The surface we want to cover belongs to a bacterial gamma-butyrobetaine hydroxylase-like N-terminal domain-containing protein. It offers an exposed strand edge, with hydrophobic side chains alongside and a polar loop at one end.

Here is the target: MDHFPTKISANRTNRILTIEWDDGHVSQYPFGLLRAACPCASCRGGHEYMRSEPDEEVFEVNLPESPATRMKKLEAVGSYAITIEWEDGHHFGIFNWHYLRKLCPCEICRPSK

And here is our starting minibinder, 67 residues long: QREILKRFKELLENAEKYRGGTHIILFPAKGSSREEIPEFDIYTEKDLNEFKERLREMIEELEKELQ

Backbone model:
């Protein structure tokens, strides 16, 4: 049931983070989506509000290009997550693989109406 | 192990698309003896060439392990 990445790439020109998963699935995340869905305590109102799954409303937010959605740094956290630092200095979000897989916006993972 | 080798070869063949400031993280397969998680920031032609060179080295190492 758990999926693991084999490759993660973040293209700063296209502003897309791409994850190739071990099941062959490919997820593409706009930087605006990643920023809106940041799971950190400050974005969620405290550590007790951190969730294992993104809120549905993050898919409705279209965050524009700005320092808050411009990726400064991407790092692996052990073998279980990534962390993202944004140009506005925000860097506390730890995106584990379960969270990222649930955040995938593709039609298969998130069928639209 | 052979799937990883195939993916590295494809990555090398397509490396030109990472121009323009791409950050790449390559994860070892679950259960692999490889524990390294190499990361690359590709901004310049020099960065791209270093990325390609490292990929070639990783491919060679993996091919030796699979023979």
């Amino acid at each position: 049931m758990d999926h693991f990445p084999t490759k993660i790439s973040a293209n700063r020109t296209n502003r897309i983070l791409t994850i190739e998963w071990d099941d062959g699935h490919v997820s593409q995340y706009p930087f605006g989506l990643l920023r809106a869905a940041c799971p950190c305590a400050s974005c969620r109102g405290g550590h007790e509000y951190m969730r294992s799954e993104p809120d549905e409303e993050v898919f409705e937010v279209n965050l524009p290009e700005s320092p808050a959605t411009r990726m400064k740094k991407l790092e692996a956290v052990g073998s279980y997550a990534i962390t993202i630092e944004w140009e506005d200095g925000h860097h506390f979000g730890i995106f584990n693989w379960h969270y990222l897989r649930k955040l995938c916006p593709c039609e298969i993972c998130r069928p639209s109406k | 192990q052979r799937e990883i080798l195939k993916r590295f070869k494809e990555l090398l063949e397509n490396a030109e698309k990472y121009r323009g400031g791409t950050h790449i993280i390559l994860f070892p397969a679950k259960g692999s003896s490889r524990e390294e998680i190499p990361e690359f920031d590709i901004y310049t032609e020099k960065d791209l060439n270093e990325f390609k060179e490292r990929l070639r080295e990783m491919i060679e190492e993996l091919e030796k392990e699979l023979q």

The binder's first strand pairs with that edge, its H23, I25 and F27 making backbone hydrogen bonds to target A10, I8 and T6. Every structure here is computed, and each substitution's effect is inferred from the predicted interface rather than measured. Each candidate is made from, and compared with, the best design so far, which we call the baseline.

## Candidate 1

We begin with R19H, I24L and I37K. Binder R19, in the first helix, has no steady contact; strand residue I24 rests against target K7; and loop residue I37 grazes target A76, G78 and S79. The result is a far poorer predicted binder, with no reliable placement on the target. We cannot tell which substitution is responsible.

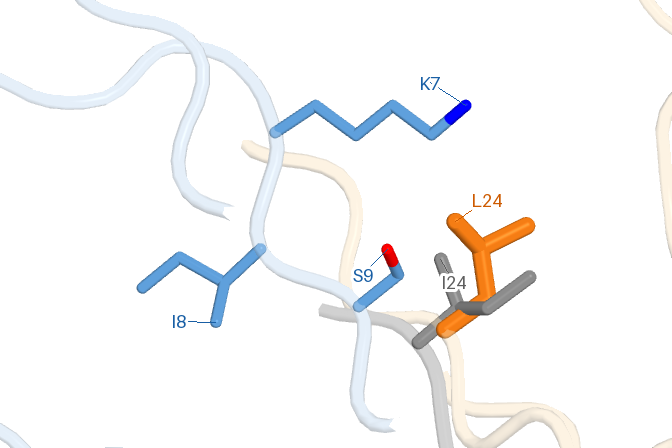
I24L beside target K7, I8 and S9, with the old side chain gray, the new one orange and target residues blue. Throughout, dashed lines are the polar contacts of just the one model drawn; the text goes by what most predictions agree on, which may be fewer bonds.

## Candidate 2

H23V, I25W and F27M all change the pairing strand. H23 lies against target L74, I25 against L74 and A76, and F27 against P5, T6, I8 and W97. The modelled interface deteriorates, and the binder's position becomes uncertain. Resizing three side chains together may spoil the strand's fit.

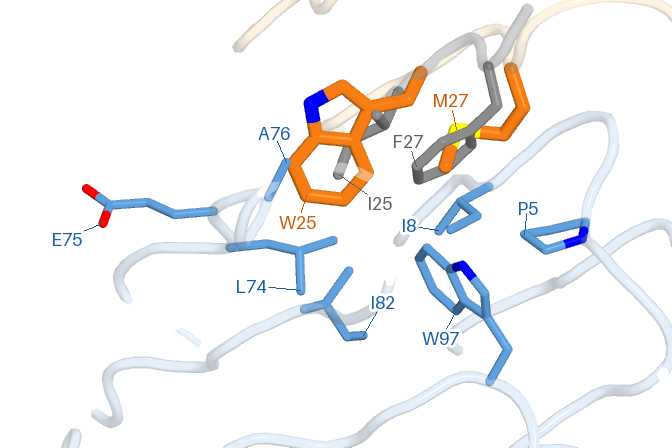
I25W and F27M among target P5, I8, L74, A76 and W97.

## Candidate 3

Next come G20E and P38L. G20, ending the first helix, hydrogen bonds through its backbone to target T13; P38, in the second strand, has no lasting contact. This candidate comes out ahead in the prediction and becomes the baseline. E20 keeps the backbone bond and adds a hydrogen bond to target N11, while contacts around target R12 rearrange. The added bond may help, though L38, still without steady contact, could contribute indirectly.

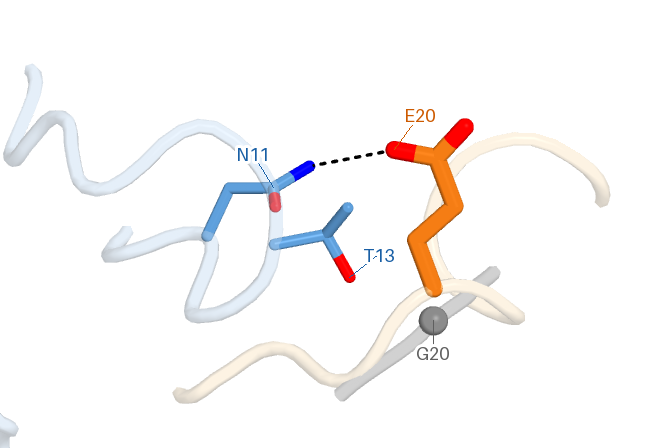
G20E with target N11 and T13.

## Candidate 4

Now take Y18Q and I24K. Helix residue Y18 hydrogen bonds to target K7, and I24 brushes target I8 and S9. The pair is predicted to be severely damaging, and no dependable complex emerges. Losing the tyrosine, or placing a positive charge near target K7, could explain it.

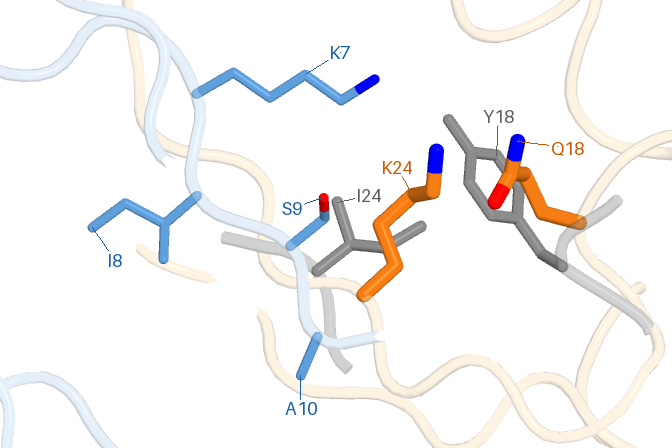
Y18Q and I24K along target K7, I8, S9 and A10.

## Candidate 5

R7D reverses a charge in the first helix, where the arginine touches and hydrogen bonds to target T6. It is predicted to be tolerated, and the baseline stands. Aspartate makes no steady contact, suggesting that this interaction is dispensable.

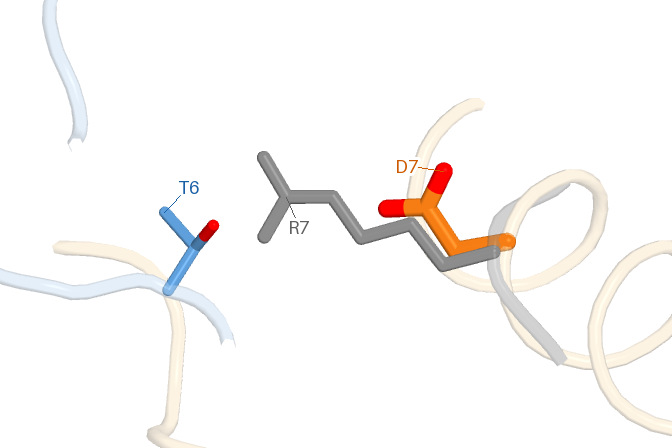
R7D beside target T6.

## Candidate 6

F27Q and I37N make two hydrophobic side chains polar. F27 covers the target patch around P5 and W97; I37 now rests on target A76 and S79. The candidate falls far behind in the prediction, without a convincing bound arrangement. Amides are probably poor replacements for this nonpolar packing, at one site or both.

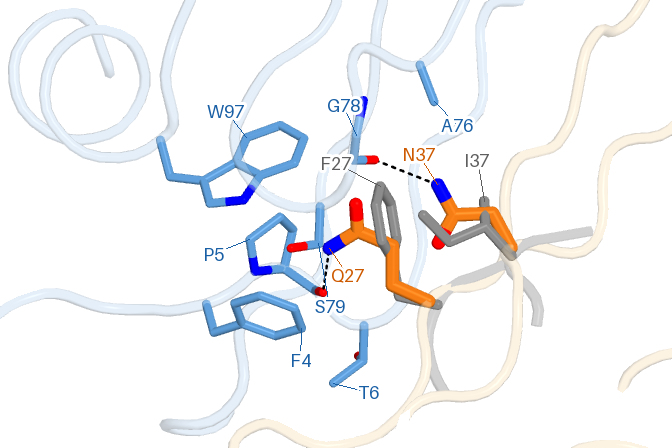
F27Q and I37N with target P5, T6, A76, S79 and W97.

## Candidate 7

What about I37M alone, at that same contact with target A76 and S79? The modelled interface is essentially unchanged, so we keep the baseline. Methionine touches the same residues, and binder R34 reaches target G78. Another nonpolar side chain can apparently do this job.

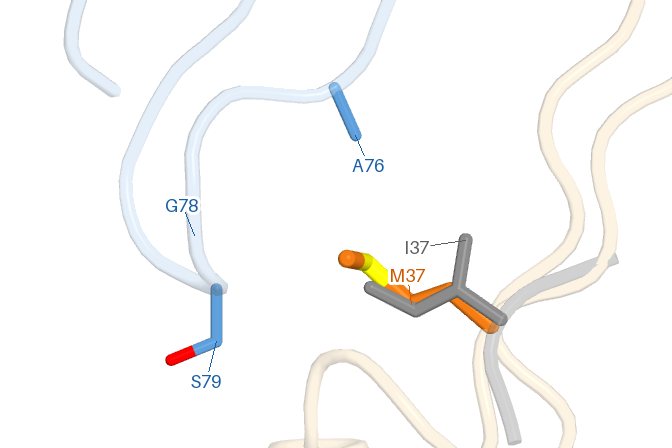
I37M against target A76, G78 and S79.

## Candidate 8

Here we have K6E, L11I and Y43W. In the first helix, K6 has no steady contact and L11 meets target K7. Loop residue Y43 lies against target R12 and hydrogen bonds to the backbone of target K72. The modelled interface improves, and all three substitutions enter the baseline.

I11 still meets target K7. W43 gives up the hydrogen bond but stays against target R12, which regains a salt bridge to binder D41; binder E20 loses its bond to target N11. A broader ring may suit arginine's flat charged group, but no substitution is isolated here.

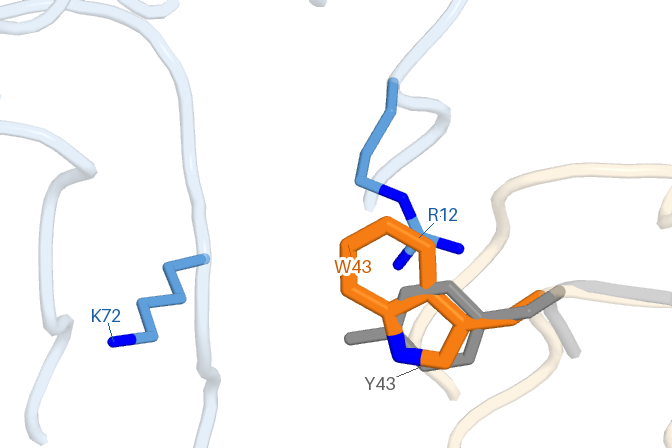
Y43W with target R12 and K72.

## Candidate 9

Consider K17A, I24F and I37V. Helix residue K17 sits near the similarly charged target K7, I24 skims target I8 and S9, and I37 touches target S79. We get a much poorer predicted binder. Although the charge pairing disappears and F24 reaches target K7, V37 makes only glancing contact, and binder H23 loses target R12 and K73. Perhaps the bulky ring disturbs the strand.

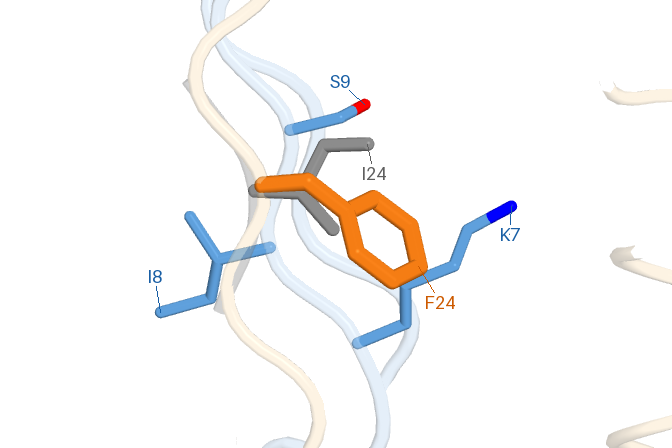
I24F beside target K7, I8 and S9.

## Candidate 10

Y18Q returns alone, replacing the tyrosine that hydrogen bonds to target K7. The modelled interface deteriorates sharply. Glutamine hardly reaches that lysine, and binder H23 and I42 lose hydrogen bonds to target R12. Tyrosine's length and rigidity may help seat the whole binder, which would also fit candidate 4.

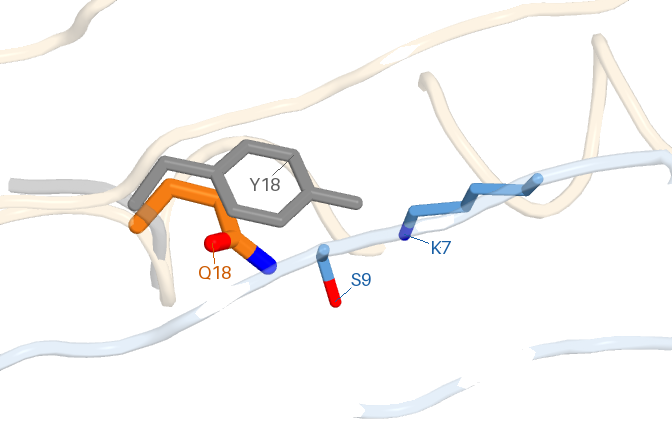
Y18Q with target K7 and S9.

## Candidate 11

F27I removes the ring lying on target P5, T6, I8 and W97. The prediction comes out about level, and the baseline stays. Isoleucine preserves the backbone bond to target T6 and contacts target F4, P5 and W97. This patch seems to accept hydrophobic bulk without requiring an aromatic ring.

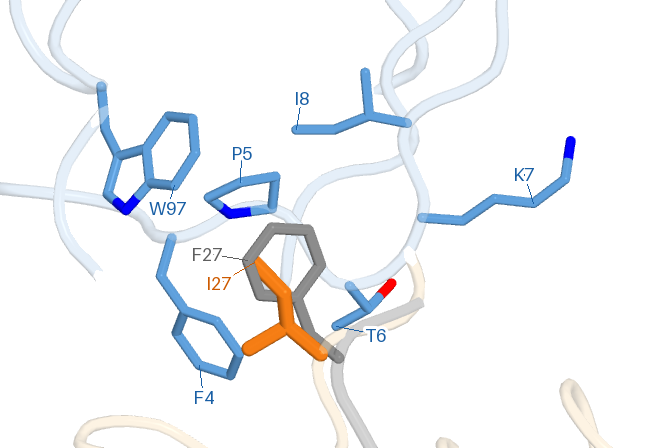
F27I among target F4, P5, T6, I8 and W97.

## Candidate 12

E20Q and G21L sit where helix gives way to loop. E20 now only grazes target T13, while G21 shares a backbone hydrogen bond with target R12. Together they are predicted to be damaging. Yet Q20 bonds to target N11 and T13, and L21 keeps the backbone bond, so the contacts don't explain it. The turn may need glycine's flexibility.

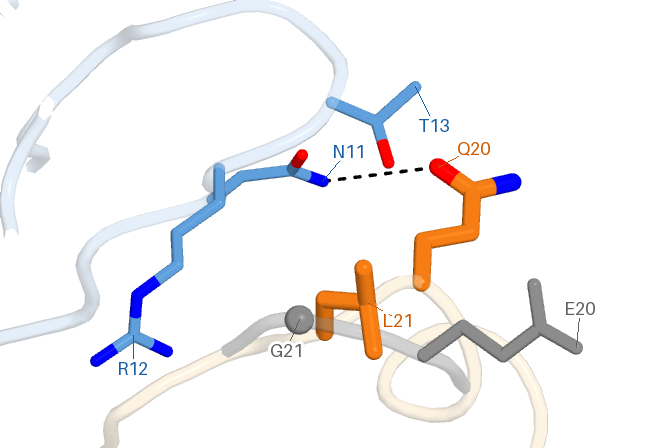
E20Q and G21L beside target N11, R12 and T13.

## Candidate 13

T22S removes a methyl group from a strand residue that lightly touches target S9 through R12. This is a better predicted binder, and our new baseline. Serine also makes little contact, but binder E20 recovers its bond to target N11 and settles against T13, while binder D41 loses its salt bridge. The smaller side chain may let the neighboring turn fit more closely.

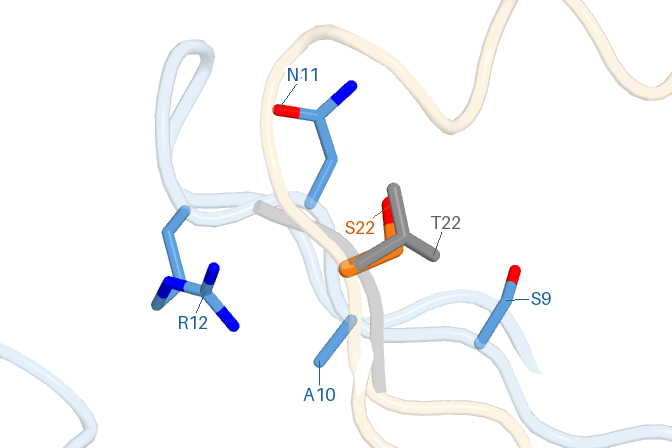
T22S along target S9, A10, N11 and R12.

## Candidate 14

With I25L and W43Q, we alter the contacts to target L74 and A76, and to target R12, respectively. The candidate comes out behind in the prediction. L25 keeps the strand pairing but trades target A76 for I8, and Q43 scarcely meets the arginine. Either the lost aromatic surface or the altered branching could be the cause.

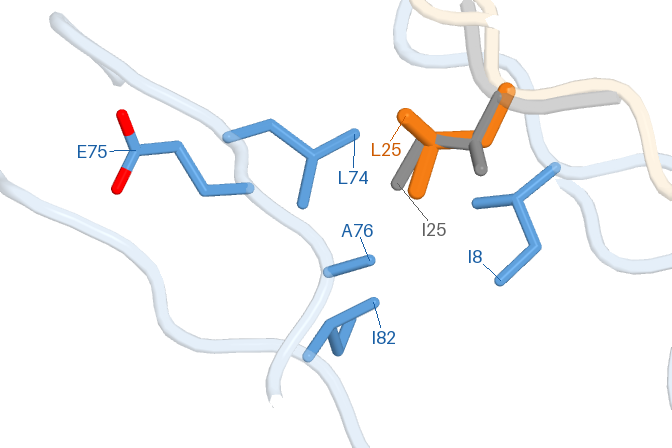
I25L among target I8, L74, A76 and I82.

## Candidate 15

Now we combine I11Q, E20H and I25W. I11 touches target K7, E20 bonds to target N11 and T13, and I25 rests on target L74 and A76. The combination is predicted to be highly damaging. Q11 gains a hydrogen bond to target K7 and W25 spreads onto target I8, E75 and I82. However, H20 lacks the bond to target N11, and binder H23 loses target R12 and M71. Tryptophan may make its extra contacts at its neighbors' expense.

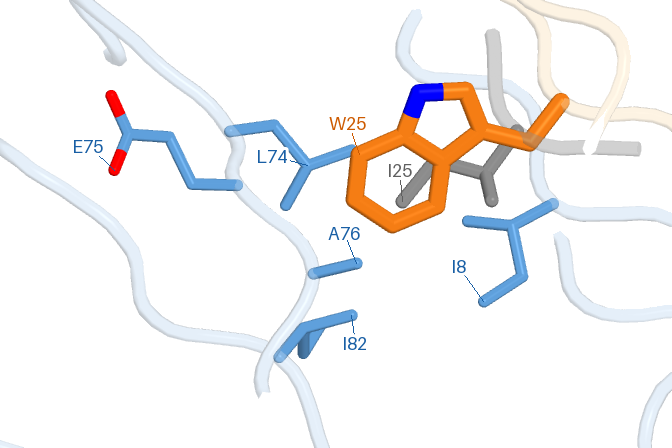
I25W among target I8, L74, E75, A76 and I82.

## Candidate 16

S22H and F27Q change both ends of the pairing strand. S22 brushes target A10 through R12, and F27 covers the target patch around W97. The modelled interface deteriorates greatly. The binder shifts: H22 pairs with the backbone of target R12, E20 loses its contacts, and Q27 holds only a hydrogen bond to the backbone of target T6. As in candidate 6, lost hydrophobic packing is a plausible cause, though F27Q is never tested alone.

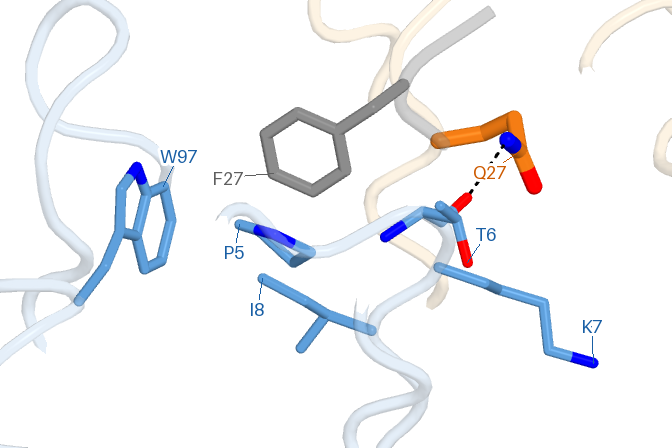
F27Q with target P5, T6, I8 and W97.

## What the target favors

The best design is candidate 13, a far better predicted binder than the start. It carries K6E, L11I, G20E, T22S, P38L and Y43W.

Its sequence is: QREILERFKEILENAEKYREGSHIILFPAKGSSREEILEFDIWTEKDLNEFKERLREMIEELEKELQ

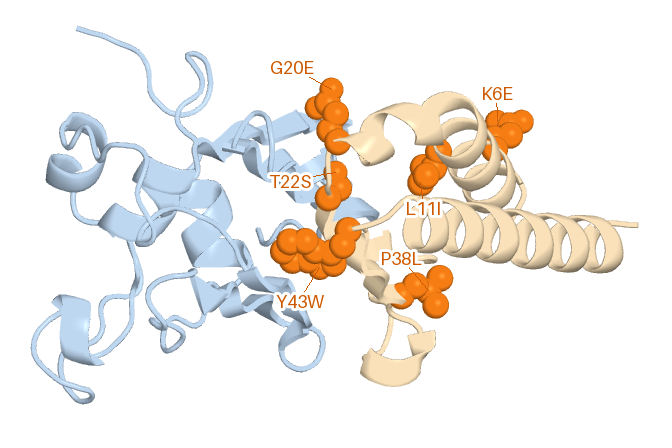
The final complex, with the target pale blue, the binder pale orange and side chains that differ from the start as orange spheres.

The predictions favor a binder strand paired with the target's edge through positions 23, 25 and 27. Histidine at 23 reaches target R12 and L74, isoleucine at 25 fits against target L74 and A76, and phenylalanine or isoleucine at 27 covers target P5 and W97. Single substitutions support tyrosine at 18, reaching target K7, and serine at 22. With less certainty, the predictions favor glutamate at 20, glycine at 21 and tryptophan at 43, all facing the target loop around R12. Binder position 7 accepts aspartate, and 37 accepts methionine.

The clearest thing to avoid is glutamine at binder position 18. Combined substitutions also argue against glutamine at 27, tryptophan at 25 and replacing isoleucine at 24, even when the new side chain touches more of the target.